The target is the molybdate transport system regulatory protein from Rhodospirillales, or possibly one domain of it.

Target sequence: MSSEETLNLQLRLKIRLENGTIGPGKIALLEHVEKEGSISAAGRALGVPFRRAWLLIETLNQALGRPVVQTTQGGRSGGGAKLTPLGARVVALYRGAQAQTDALRVELRESLARALDAPDS

Starting minibinder: DEEEEEEEEDEELEELIELLEEADKRIERLEKSGDKEEIRKVEKEMAKAAKILVKKFGDKLDEYDDFDD

Predicted starting complex, target first:
Amino acid sequence: MSSEETLNLQLRLKIRLENGTIGPGKIALLEHVEKEGSISAAGRALGVPFRRAWLLIETLNQALGRPVVQTTQGGRSGGGAKLTPLGARVVALYRGAQAQTDALRVELRESLARALDAPDS
Amino acid sequence: DEEEEEEEEDEELEELIELLEEADKRIERLEKSGDKEEIRKVEKEMAKAAKILVKKFGDKLDEYDDFDD
């Protein structure tokens, strides 16, 4: 009981593919691209330089073999961007998997707390 | 022998990184002025450079793979 309350256990979901990884930072960047409508604004929202945001997106393109972001054109704003259908599905897949790990995190914290409370073995 | 090839790749990597860093500065100014045609040009250059960097130098980019939000 008491040891359970002192543990601050965190889990971090990273999906490793043959040609790269999908992790929480890259997914957050894609979410901000969709929300902000541009890669530059998404980078600013996360405190990531424009060049780094482009590199992170390209690592996802390489890992998946298809683009996750597409540029938009028109008279509304220059430099716009949005997710491709693949990009949107990958965000949803990642966030769905992350939600399932929340229950696992609770169980793992309780198990670790019990192990730490066990008498000397 | 192989040392000359390594030096050429290091120069290419440095040139690509400089191109991306300059694009950072250009994009900020262009977004304020609203020059949509120039913004598209910068984005095309950035996309091309990023593709080369990841494909050819991806093992040197692992430090950008992950960050905590």
């Amino acid at each position: 009981m008491s040891s359970e309350e002192t543990l601050n256990l965190q889990l971090r979901l990273k999906i490793r593919l043959e040609n790269g990884t999908i992790g929480p930072g890259k997914i957050a960047l894609l979410e901000h691209v969709e929300k902000e409508g541009s890669i530059s604004a998404a980078g600013r929202a996360l405190g990531v330089p424009f060049r780094r945001a482009w590199l992170l997106i390209e690592t996802l393109n390489q890992a998946l073999g298809r683009p996750v972001v597409q540029t938009t054109q028109g008279g509304r704003s220059g430099g716009g961007a949005k997710l491709t259908p693949l990009g949107a599905r990958v965000v949803a897949l990642y966030r769905g998997a992350q939600a399932q790990t929340d229950a696992l995190r609770v169980e793992l914290r309780e198990s670790l707390a019990r192990a730490l409370d066990a008498p000397d073995s | 022998d192989e040392e000359e090839e390594e030096e050429e790749e290091d120069e290419e990597l440095e040139e690509l990184i400089e191109l991306l860093e300059e694009a950072d500065k250009r994009i900020e100014r262009l977004e304020k002025s609203g020059d949509k045609e120039e913004i598209r040009k910068v984005e095309k250059e950035m996309a091309k450079a990023a593709k080369i960097l990841v494909k050819k130098f991806g093992d040197k980019l692992d430090e950008y793979d992950d960050f905590d939000d």

The structures and changes in binding described here were all predicted by computation, and none was measured.

The first mutant changed Glu31 to Gln and Lys36 to Arg, and its predicted affinity fell sharply. Glu31, in the binder's first helix, had formed a hydrogen bond with the target's Ser40 and a salt bridge with its Arg44, which neutral Gln only grazed. In the second helix, Arg36 traded packing on the target's Gly78 for a hydrogen bond to its Arg76 backbone. The lost charge pair may have mattered, though neither substitution was tested alone. The starting design remained the parent.

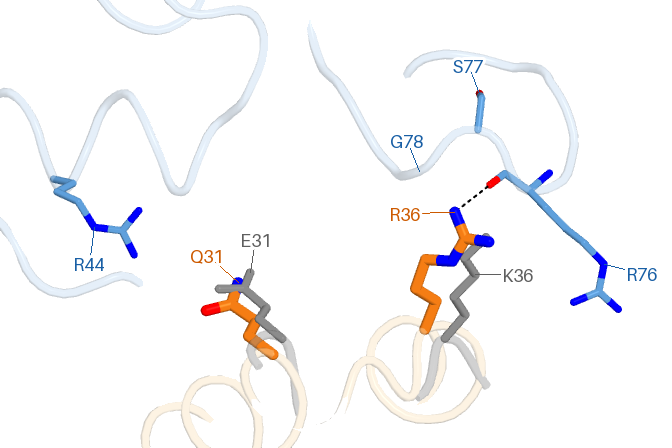
Glu31 to Gln and Lys36 to Arg near the target's Arg44 and Arg76 to Gly78, with old side chains in gray, new ones in orange and target residues in blue. Here and below, any dashes link polar atoms that lie close in one sampled model; the text counts only contacts that most of the models share.

Swapped into the parent, Arg40 to Lys and Ala47 to Phe severely impaired predicted binding. In the second helix, Arg40 had rested against the target's Gln73, and Ala47 against its Trp54. The mutant could not be placed reliably on the target. Lys kept the positive charge, whereas Phe put a large ring where a methyl group had fitted, so crowding was a reasonable suspicion.

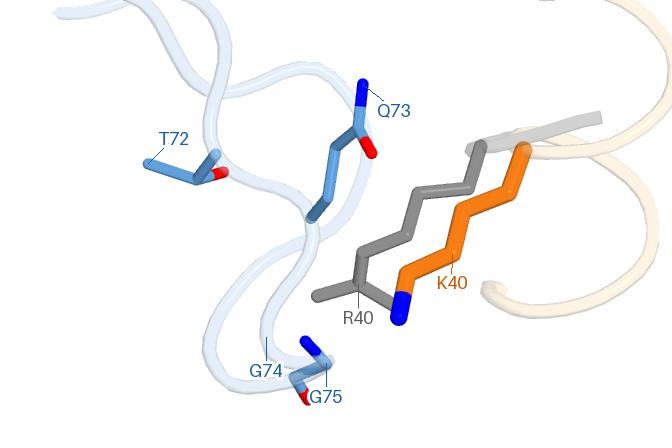
Arg40 to Lys beside the target's Thr72 to Gly75.

The mutant with Tyr64 to Arg and Phe67 to Arg was judged detrimental to predicted binding. Tyr64, in the third helix, had packed on the target's Arg52, while Phe67, in the tail, lay against its Gly25, Val48 and Leu56. Neither arginine held a contact, and the binder's Asp68 lost its salt bridge to the target's Arg12, although other salt bridges formed. Positive charges were probably poor replacements for rings on a greasy patch bordered by basic residues.

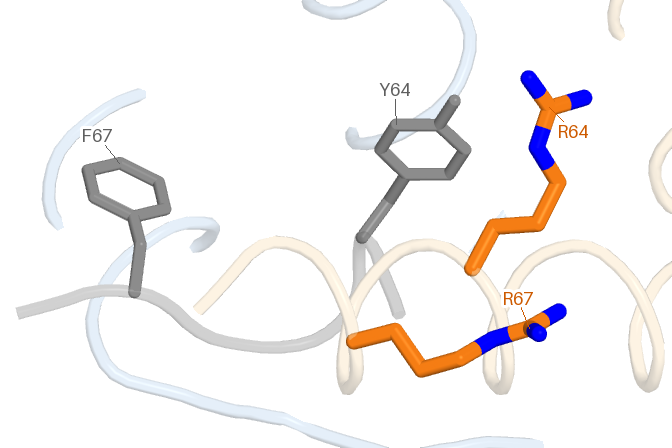
Tyr64 to Arg and Phe67 to Arg, with the old binder laid onto the new pose and no target residue near enough to draw.

Following Val54 to Tyr and Asp66 to Glu, the modelled complex was far less stable. Val54, in the second helix, had nestled against Glu58, Thr59 and Gln62 on a target helix, while Asp66 in the tail had only brushed the surface. No dependable binding geometry emerged. Tyr may have been too large to sit between the helices.

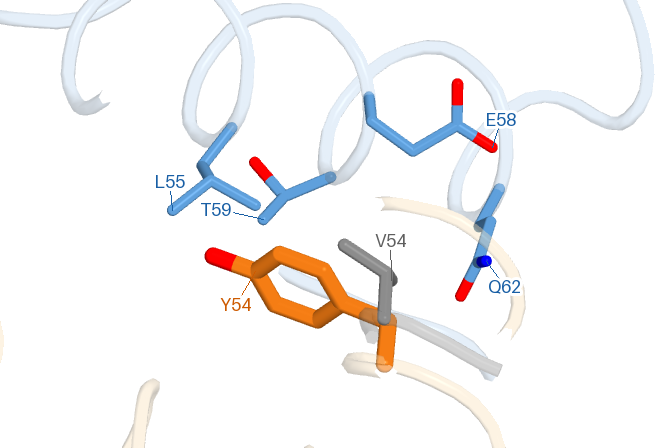
Val54 to Tyr among the target's Leu55, Glu58, Thr59 and Gln62.

Glu43 to Gln with Val54 to Thr brought a steep decline from the parent in expected affinity. Glu43, midway along the second helix, had packed on the target's Trp54 and Gly79. Both substitutions roughly preserved shape, one removing a charge and the other replacing a methyl with a hydroxyl. Burying that hydroxyl could have been costly, but the mutant's placement was too uncertain to tell.

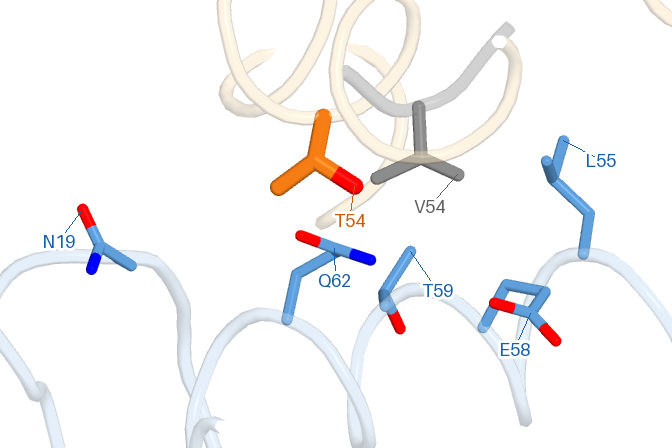
Val54 to Thr near the target's Leu55, Glu58, Thr59 and Gln62.

Predicted affinity after Lys36 to Pro and Val54 to Ala was greatly reduced, again without a trustworthy arrangement of the chains. Pro removed the long side chain that had lain on the target's Gly78 and could have strained the binder's helix, while Ala offered less packing surface than Val. Larger, more polar and smaller replacements for Val54 had now all fared badly, suggesting a snug nonpolar fit, although each came with a second substitution.

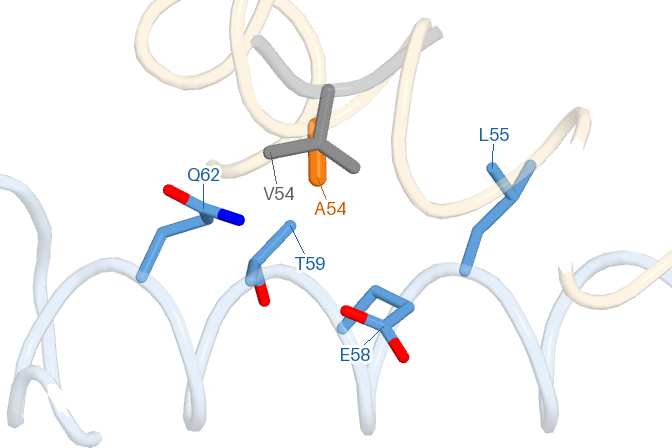
Val54 to Ala facing the target's Leu55, Glu58, Thr59 and Gln62.

Introducing Ile27 to Val and Asp66 to Tyr into the parent weakened modelled binding. Val27, in the first helix, still packed on the target's Phe50, and Tyr66 hydrogen-bonded through its backbone to the target's Arg52. However, the binder shifted. Its Tyr64 left that arginine, and its Phe67 moved from the target's Gly25 and Val48 toward Leu55 and Thr59. The new contacts apparently did not repay those given up.

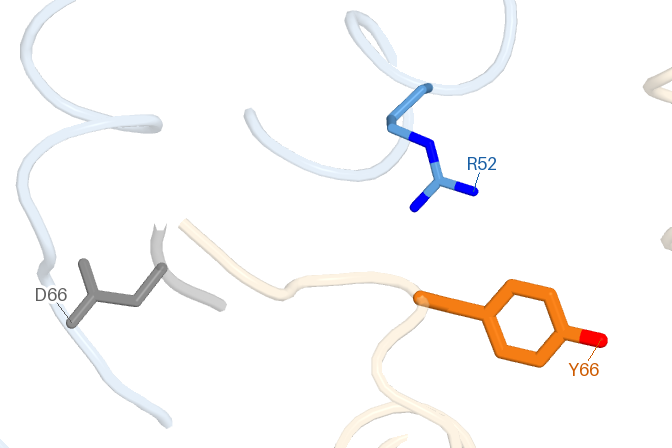
Asp66 to Tyr by the target's Arg52, with the old binder laid onto the new pose.

The verdict on Phe67 to Glu with Asp68 to Met was unfavorable for predicted binding. Glu67 made no lasting contact. Met68 gave up the salt bridge to the target's Arg12 and settled on its Gly25, Leu46 and Leu56, partly filling the place Phe had vacated. That rearrangement suggested a patch that preferred nonpolar side chains, and both charges had now been tried at binder position 67 without benefit.

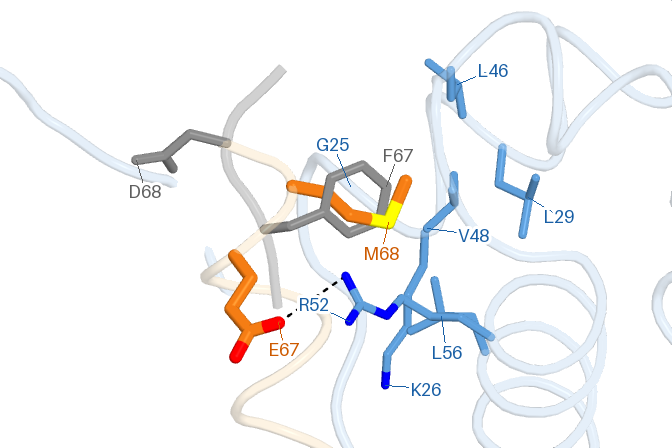
Phe67 to Glu and Asp68 to Met near the target's Gly25, Leu46, Val48 and Leu56.

Following Glu31 to Pro and Glu43 to Ser, the complex was predicted to be much less stable, and its geometry was uncertain. Pro could not reproduce the bonds from Glu31 to the target's Ser40 and Arg44, and it lacks the backbone NH that a helix normally uses. Ser may also have been too short to cover the target's Trp54.

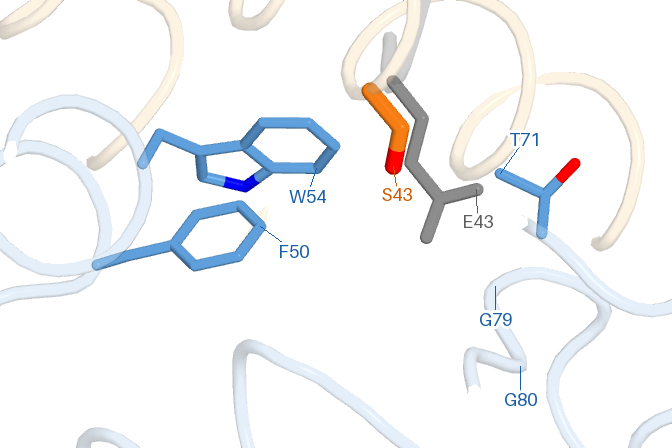
Glu43 to Ser near the target's Phe50, Trp54 and Gly79.

Glu43 to Asn with Asp62 to Glu gave a large improvement over the parent in predicted affinity. Where Glu43 had packed on the target's Trp54 and Gly79, Asn packed on both Phe50 and Trp54 and hydrogen-bonded to the tryptophan. The binder's Val42 also reached the target's Phe50, and its Lys36 reached the target's Arg76. Position 62, in the third helix, held no steady contact before or after. A compact amide plausibly suited the aromatic pair, although its contribution was not isolated. This mutant became the parent.

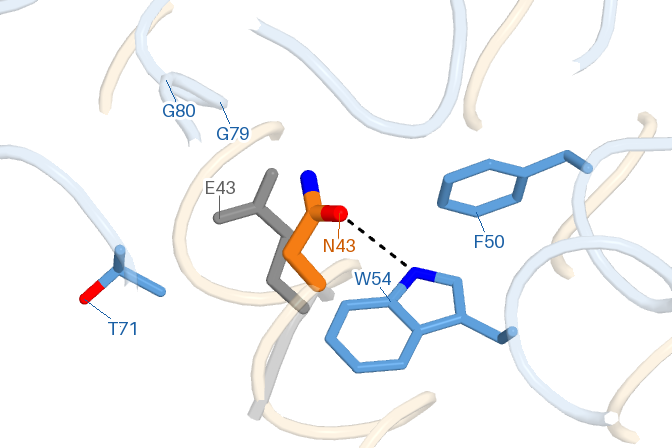
Glu43 to Asn beside the target's Phe50 and Trp54.

Expected affinity after Asp65 to His and Asp66 to His was essentially unchanged. In the new parent, Asp65 at the end of the third helix had hydrogen-bonded to the target's Thr21 and paired with its Lys26, while Asp66 had bonded to the backbone of the target's Gly23, Gly25 and Lys26. The histidines kept almost none of this, but the binder's Asp68 moved onto the target's Gly23 and Pro24, perhaps compensating. The parent was retained.

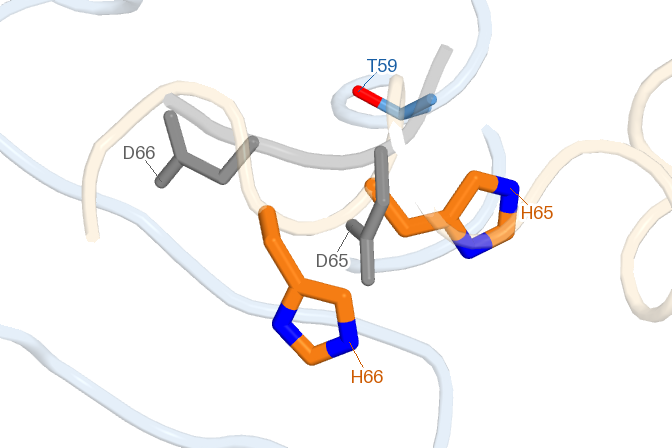
Asp65 to His and Asp66 to His near the target's Thr59, with the old binder laid onto the new pose.

Placed in the parent, Asp24 to Glu and Asp65 to Leu impaired predicted binding. Asp24, in the first helix, had hydrogen-bonded to the backbone of the target's Phe50 and Arg51 and formed a salt bridge with that arginine. Glu preserved these bonds, while Leu65 exchanged polar contacts for packing on the target's Leu55. Elsewhere, the binder's Asn43 lost the target's Phe50 and its Tyr64 lost the target's Arg52. The longer acid may have nudged the interface out of alignment.

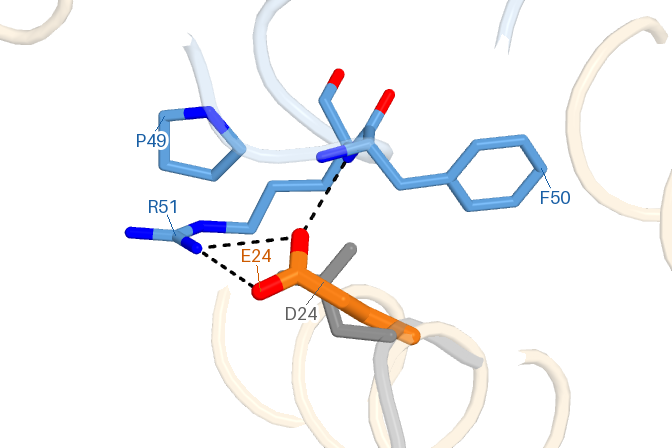
Asp24 to Glu at the target's Pro49, Phe50 and Arg51.

The mutant carrying Asp24 to Leu and Lys36 to Asp was rated highly detrimental to modelled binding, with no convincing fit to the target. Leu could supply neither the hydrogen bonds nor the charge of Asp24. Asp36 lacked the reach and the amino group of Lys, which had packed along the target's Arg76 to Gly78 loop and bonded to its backbone. Either loss could have been responsible.

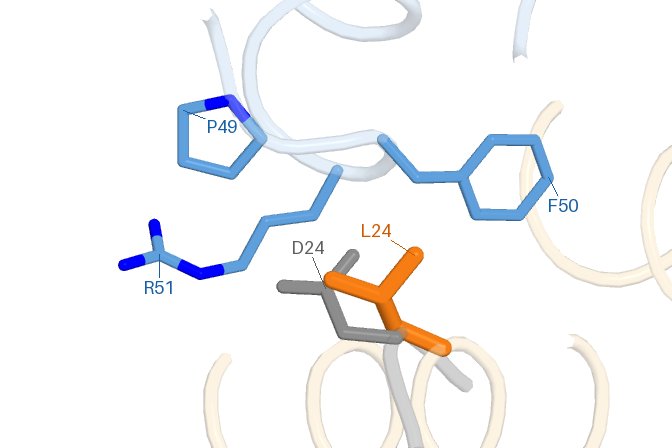
Asp24 to Leu by the target's Pro49, Phe50 and Arg51, with the mutant laid onto the parent's pose.

Following Asp65 to Leu and Asp69 to Ser, the predicted complex was more stable. Leu65 left the target's Thr21 and Lys26 to pack on its Arg52, Leu55 and Leu56, and the binder's Glu62 took over the abandoned polar partners. At the tail's tip, Ser69 replaced packing on the target's Ala28 with a backbone hydrogen bond to its Arg12. Since Leu65 had fared worse alongside Glu24, that acid had probably hurt, or Ser69 helped here, or both. This mutant became the parent.

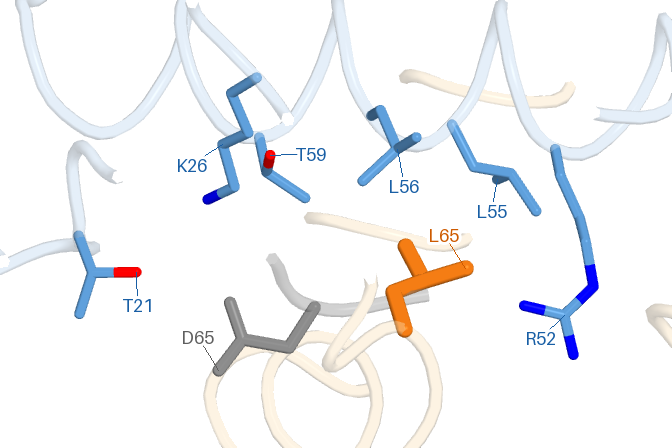
Asp65 to Leu near the target's Arg52, Leu55 and Leu56.

Arg40 to Ala with Ala47 to Gly produced no real departure from the parent in computed affinity. Ala40 kept the backbone hydrogen bond to the target's Gly78, which needs no particular side chain, while Gly47 only skimmed the target's Trp54. Tolerance of these smaller residues suggested that the bulk of Phe47 had caused the earlier trouble, though in a different parent. Neither substitution was kept.

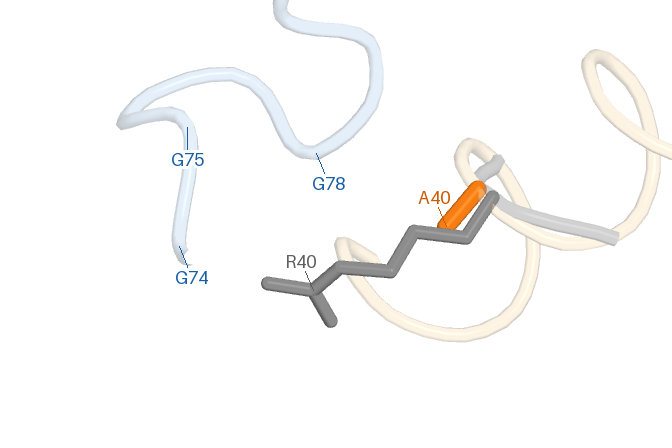
Arg40 to Ala by the target's Gly74, Gly75 and Gly78.

Predicted affinity after Ala23 to Tyr and Lys51 to Arg improved. Position 23, in the first helix, still packed on the target's Phe50, now with an aromatic ring that could presumably cover more of it. In the second helix, Arg51 made only glancing contact with the target's Glu58, where Lys had packed, and the tail's Asp68 gained a hydrogen bond to the target's Gly23 backbone. The credit could not be divided, and both substitutions were kept.

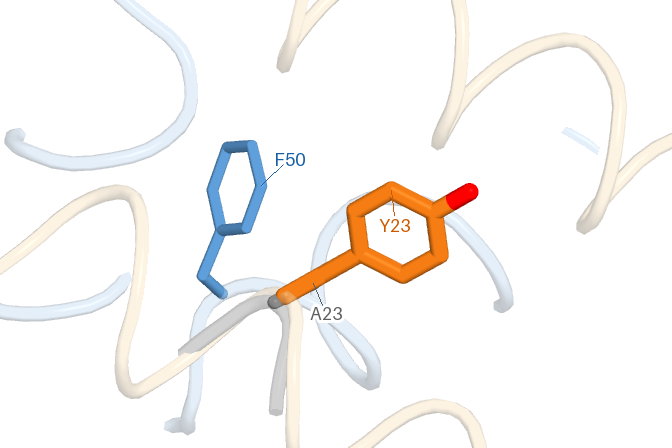
Ala23 to Tyr against the target's Phe50.

That mutant was the best overall, with a confidently modelled interface and far better predicted binding than the start. It carried Ala23 to Tyr, Glu43 to Asn, Lys51 to Arg, Asp62 to Glu, Asp65 to Leu and Asp69 to Ser.

Final sequence: DEEEEEEEEDEELEELIELLEEYDKRIERLEKSGDKEEIRKVNKEMAKAARILVKKFGDKLEEYLDFDS

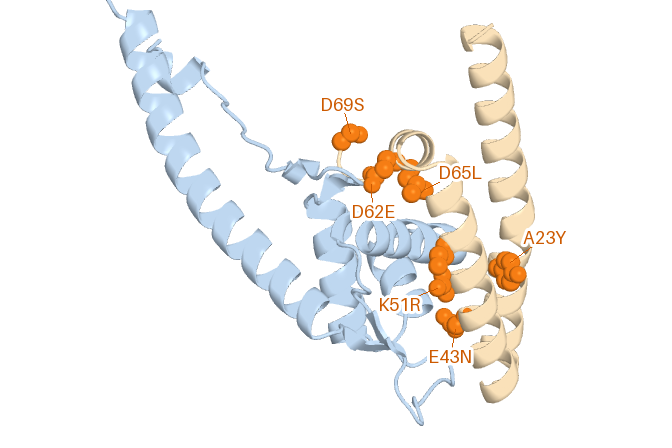
The final complex, with the target in pale blue, the binder in pale orange and the substituted side chains as orange spheres.

The predictions favored a binder built around the target's Phe50, Arg51 and Trp54. The binder's Tyr23, Ile27, Val42 and Met46 supplied nonpolar packing there, Asn43 added a compact hydrogen-bonding amide, and position 47 stayed small. Polar anchors came from the short acid Asp24 at the target's Arg51, from Glu31 at its Ser40 and Arg44, and from Lys36 along its Arg76 loop. Further along, the favored arrangement placed the binder's Val54 against the target helix, Leu65 and Phe67 on the greasy patch around the target's Leu56, and the acids Glu62 and Asp68 near the target's Lys26.

With the caveat that every substitution was tested in a pair, the predictions argued against bulk at binder position 47, replacing Val54, charge at 67, proline at 31 or 36, and disturbing the acids at 24 and 31.